Mutating a helical minibinder against a PilZ domain

We start with a helical minibinder of 73 residues, modelled with its second and third helices lying against a bacterial PilZ domain-containing protein.

The target: MDLQEIKRKYFRINIKGNDAFSIKVNNVPHELIEIGDTGIGIKLTSEDIFYTVEDKLPIELKAENQVYNFQGKVVHITPTGPEDFLCGIEFINVDKDTQTKWMNFVQSSREKVFKEE

The starting design: SELEEKRAEAKELYEEFEELLKAAKLEKDKSLRRQKAAQAYQVMQEVVKVGIEEFVALAREKKGTLREVVRAN

From helix 2, binder Y41 rests on target I49, I77 and F85, while binder Q45 hydrogen-bonds to the backbone of target Y51 and V53. Helix 3 follows the target loop around F50, with binder R60 and K63 forming salt bridges to target D55.

Nothing here is measured in a lab: the structures are predicted, and each effect is judged from a model's assessment of the interface. Mutations are always in the binder, and each variant is compared with the template, the best design so far.

1. V48P/R67K underperforms in silico. V48 sits against target T52 and V53, and R67 lies along target I49 and F50, but the model cannot place the variant reliably. Proline may disrupt helix 2, though the shorter lysine could also contribute.

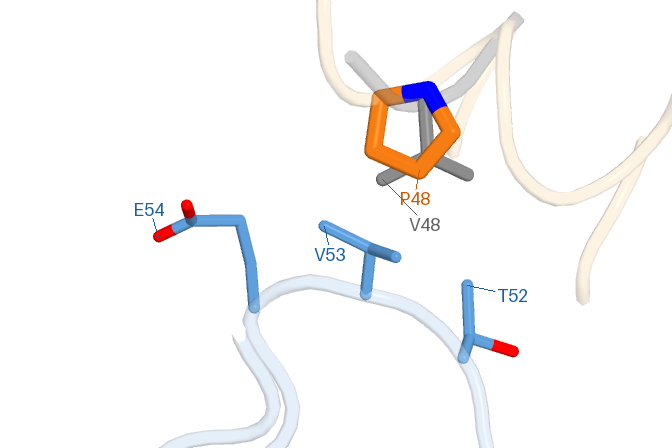
V48P beside target T52, V53 and E54, with the old side chain gray, the new one orange and target residues blue. These views use one predicted model apiece and draw its polar contacts as dashes; the discussion ignores those that don't recur across predictions.

2. S31D/Q42D is a predicted loss, with no dependable binding arrangement. In the template, S31 grazes target E83 and Q42 leans on target P79. One aspartate would approach a like charge and the other a nonpolar patch, so either could be responsible.

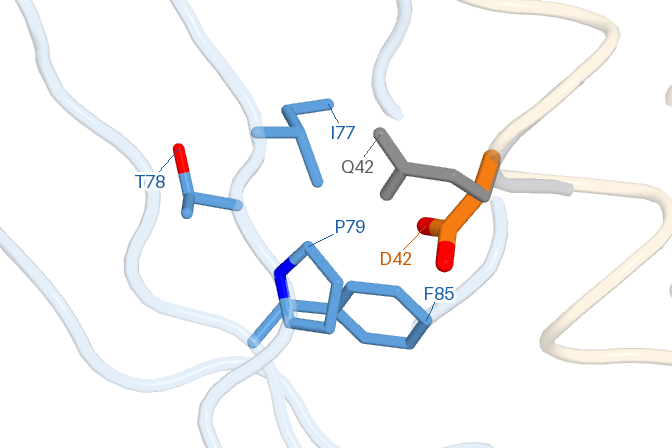
Q42D, laid onto the template's pose, with target I77, P79 and F85.

3. Y41F is less likely to bind, by the model. The tyrosine ring fits among target I49, I77 and F85, and the residue hydrogen-bonds to the backbone of target Y51. Phenylalanine lacks only the hydroxyl, yet the docking becomes uncertain, suggesting that this bond helps position the binder.

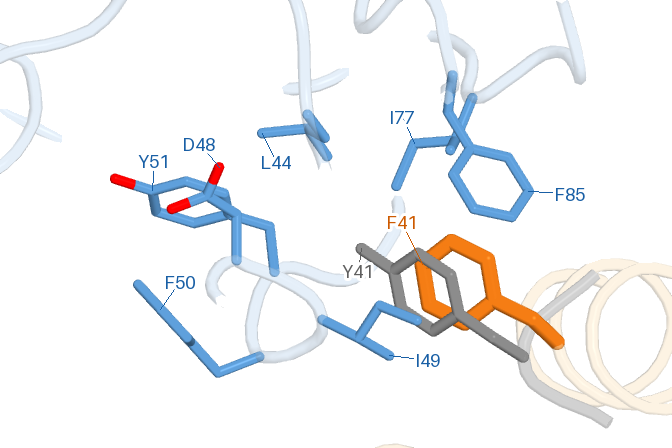
Y41F among target I49, Y51, I77 and F85.

4. S31R leaves the prediction about level. Arginine could in principle pair with target E83, but it only brushes that residue, as serine does. We keep the starting design.

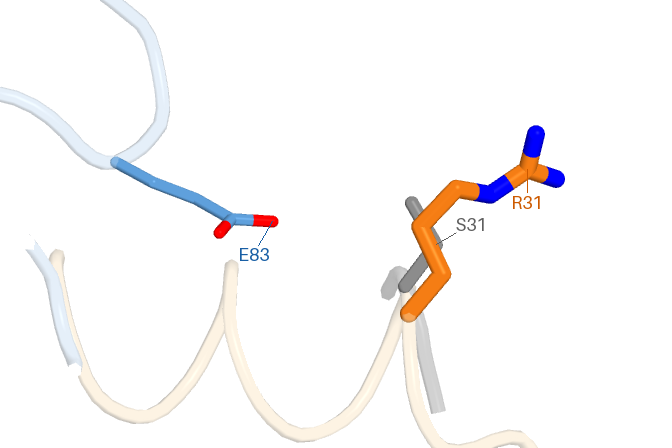
S31R near target E83.

5. A38L/R60K brings a predicted gain and becomes the template. On helix 2, alanine reaches only target F85, whereas leucine also meets target S46 and E83, plausibly filling spare room. On helix 3, R60K gives up a salt bridge to target D55 and a hydrogen bond to the target V53 backbone, barely reaching target T52. Nearby contacts shift too, with binder M44 meeting target T52 and binder R71 pairing with target E47. The leucine looks helpful, but its effect is not isolated.

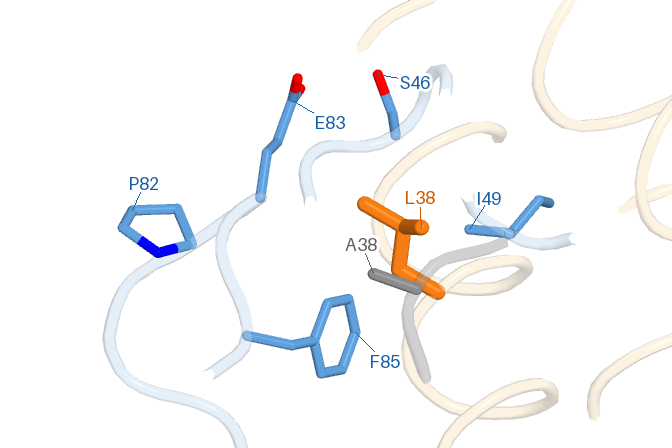
A38L with target S46, E83 and F85.

6. Y41F/K63E underperforms badly in silico, and its placement is unreliable. The tyrosine's hydrogen bond is again removed. K63, which lies against target F50 and bonds to its backbone, becomes an acid that may be repelled by target D55. The two effects could compound.

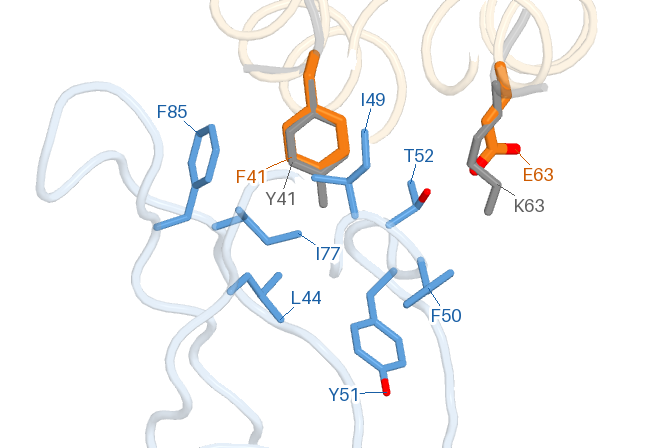
Y41F/K63E with target I49, F50, Y51, I77 and F85.

7. With Q42M/M44L, the model finds binding more likely, and both mutations carry forward. Methionine at 42 extends glutamine's contact with target P79 to target I77 and F85, a greasy surface that suits its chemistry. Leucine at 44 largely withdraws from target T52. We cannot separate their contributions.

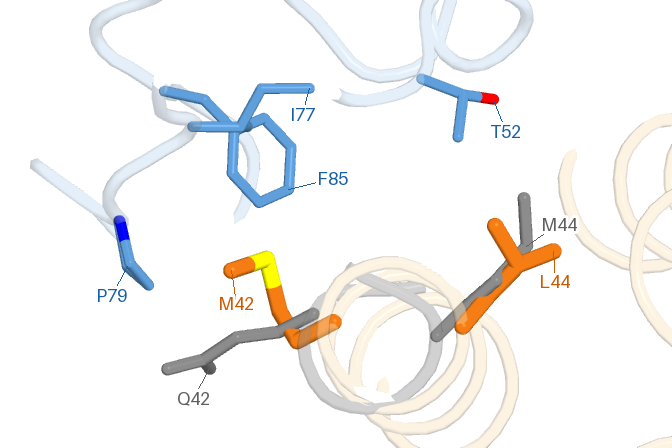
Q42M/M44L with target T52, I77, P79 and F85.

8. V48E/R71K is a large predicted loss, leaving no trustworthy complex. V48 touches target T52, V53 and E54, so a glutamate here would face another acid. R71K also alters the partner in a salt bridge with target E47. Charge repulsion is a plausible cause, though untested alone.

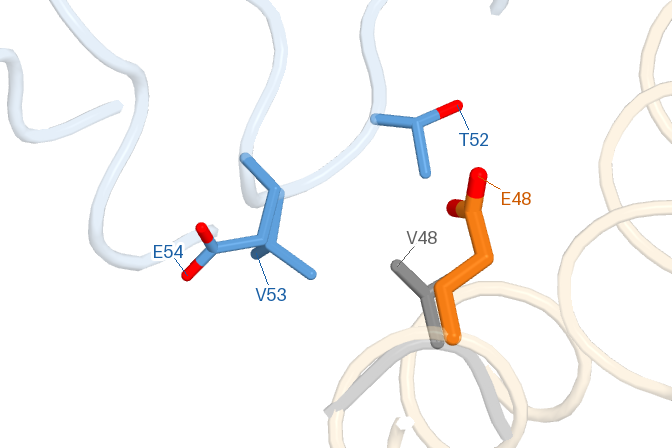
V48E, laid onto the template's pose, beside target T52, V53 and E54.

9. For R34Y/L38A, binding is far less likely, by the model, which cannot settle on an arrangement. Tyrosine cannot reproduce R34's salt bridge to target E83 and may also lose its hydrogen bond to target S46. Alanine strips away leucine's bulk against target E83 and F85. Both probably weaken the same end of the interface.

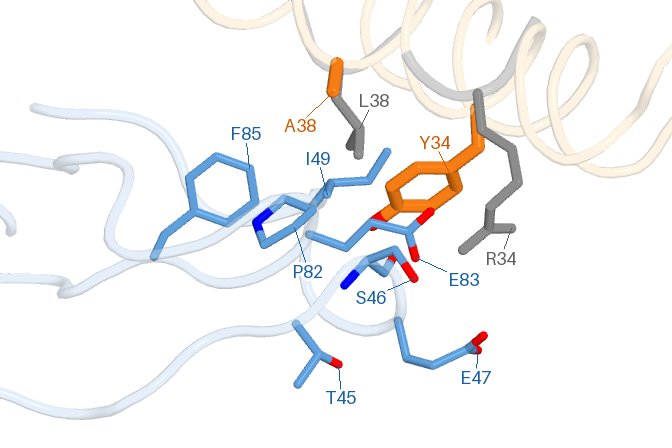
R34Y/L38A, laid onto the template's pose, with target S46, E83 and F85.

10. M42G outperforms the template in silico and replaces it. Methionine's contacts with target I77, P79 and F85 shrink to a faint touch on F85, and glycine usually destabilizes helices. Binder R34 settles against target E83, but other contacts disappear, so the contacts do not explain this result. Bulk at 42 is apparently dispensable.

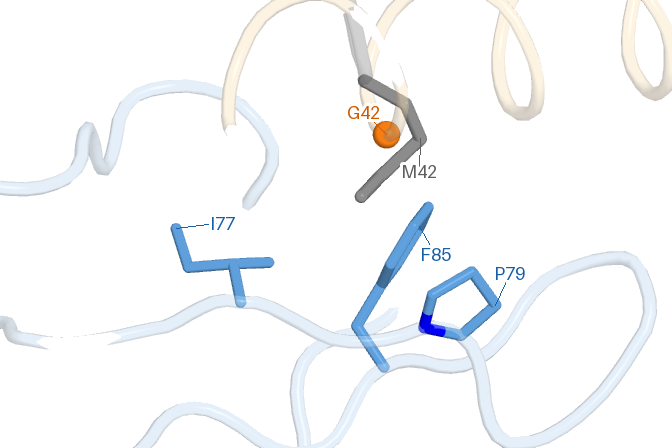
M42G beside target I77, P79 and F85.

11. Y41F, on this newer template, gives a predicted loss. This time we can inspect the complex: the ring still meets target I49, I77 and F85, but its hydrogen bond to the target Y51 backbone is gone. Binder Q45 picks up a bond to that backbone, apparently without compensating. This is our clearest evidence for the hydroxyl.

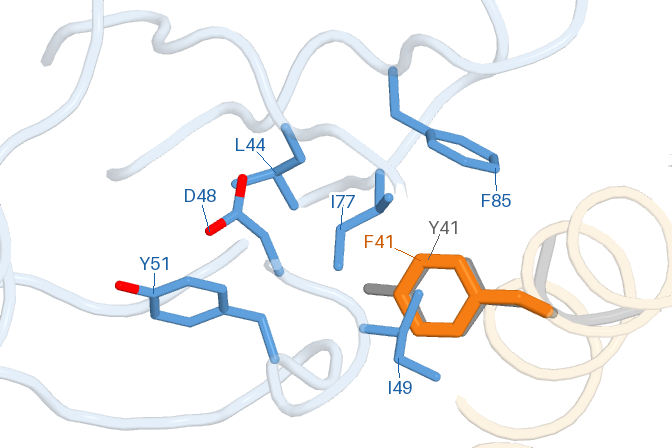
Y41F with target I49, Y51, I77 and F85.

12. K63P underperforms in silico. Lysine hydrogen-bonds to target T52 and the target F50 backbone, while proline only skims target I49 and T52. Losing touch with F50 and straining helix 3 are both plausible costs.

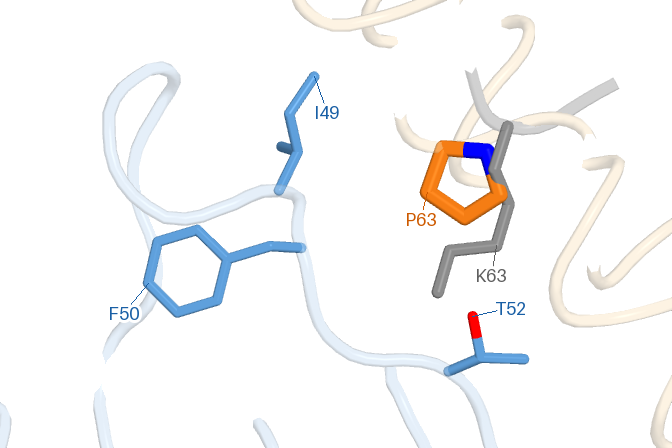
K63P near target I49, F50 and T52.

13. R34L/R71S makes binding less likely, by the model. Leucine loses arginine's salt bridge and close contact with target E83, and serine makes no consistent contact. Since R71 only grazes target E47 in this template, position 34 is the likelier cause.

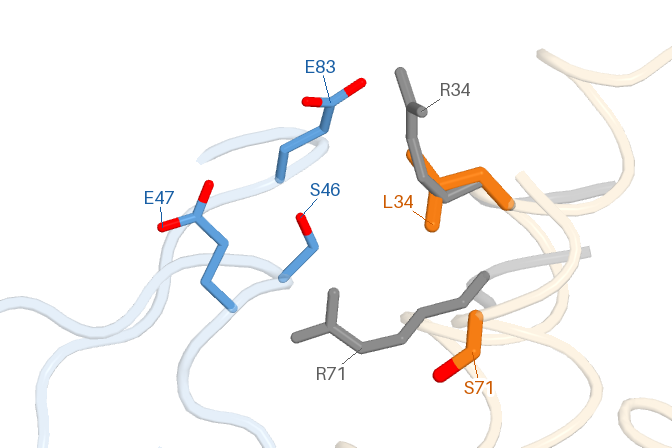
R34L/R71S with target S46, E47 and E83.

14. V48A yields a predicted gain, so we carry it forward. Alanine keeps valine's contact with target V53 and releases target T52. Meanwhile, binder V56 meets target E54, binder K60 meets target T52, and binder R34 regains its hydrogen bond to target S46. A smaller, helix-friendly residue may let its neighbours sit closer.

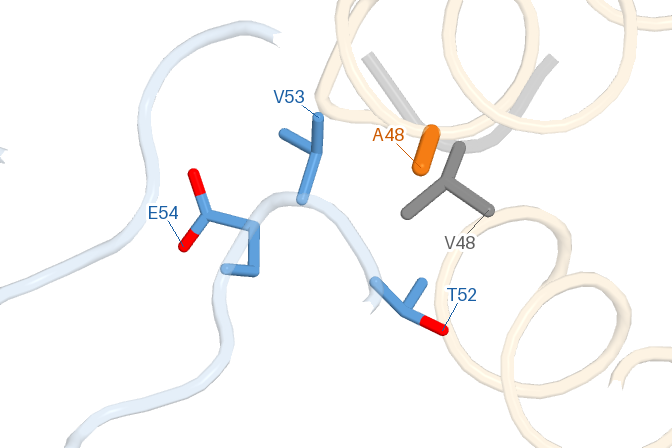
V48A beside target T52, V53 and E54.

15. V56K/K63L outperforms in silico, giving us a new template. Lysine at 56 keeps valine's contact with target E54 and adds a complementary charge, though no salt bridge appears. Leucine at 63 stays against target F50, a natural nonpolar partner, while giving up the backbone hydrogen bond, the contact with target Y51 and the salt bridge to target D55. Binder Q35 also engages target P82 and E83. Neither mutation can take sole credit, but lysine's polar bonds at 63 prove dispensable here.

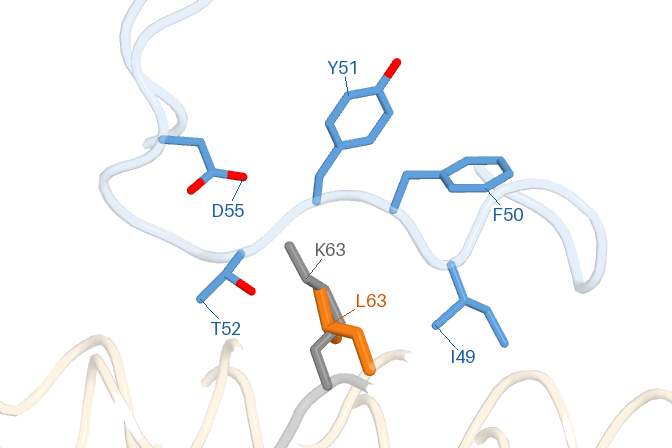
K63L with target F50, Y51 and D55.

16. A48L comes out as a predicted loss. Leucine presses on target V53, which alanine now only grazes, and binder K56 gains a salt bridge to target E54. At the other end, however, binder R34 loses target S46, and binder Q35 loses target P82 and E83. Extra bulk may tilt helix 2 away.

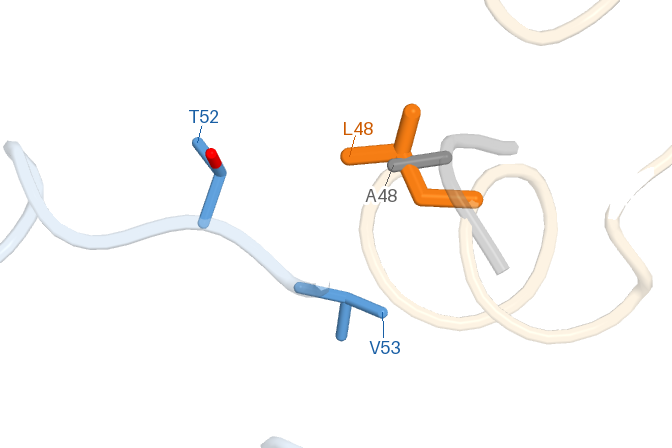
A48L beside target T52 and V53.

The best design overall is variant 15, carrying A38L/Q42G/M44L/V48A/V56K/R60K/K63L. It far outperforms the starting design in silico, and the model is confident in its interface.

Its sequence: SELEEKRAEAKELYEEFEELLKAAKLEKDKSLRRQKALQAYGVLQEVAKVGIEEFKALAKEKLGTLREVVRAN

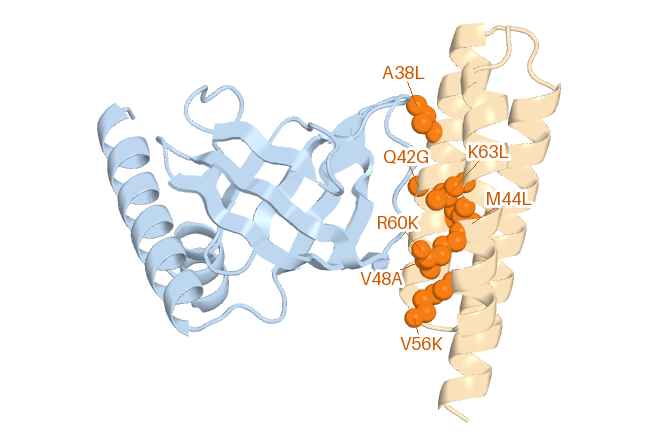
The final complex, with the target pale blue, the binder pale orange and side chains that differ from the start as orange spheres.

So what does this target want? At the centre, the predictions favor tyrosine at binder 41, with its ring on target I49, I77 and F85 and its hydroxyl available to the target Y51 backbone. Binder Q45, never mutated, adds further backbone hydrogen bonds. Beside them, the favored design has leucine at 38 against target F85 and arginine at 34 paired with target E83.

On helix 3, it uses lysines at 56 and 60 facing target E54 and D55, leucine at 63 against target F50, and R67 and V70 along target I49. The substitutions among these arrive in pairs, so their individual value is less certain.

The predictions favor small residues at binder 42 and 48, where more contact does not mean a better design. They argue against removing the hydroxyl at 41, enlarging 48 or putting proline in the contacting helices and, more tentatively, against adding acids to the face that meets this target.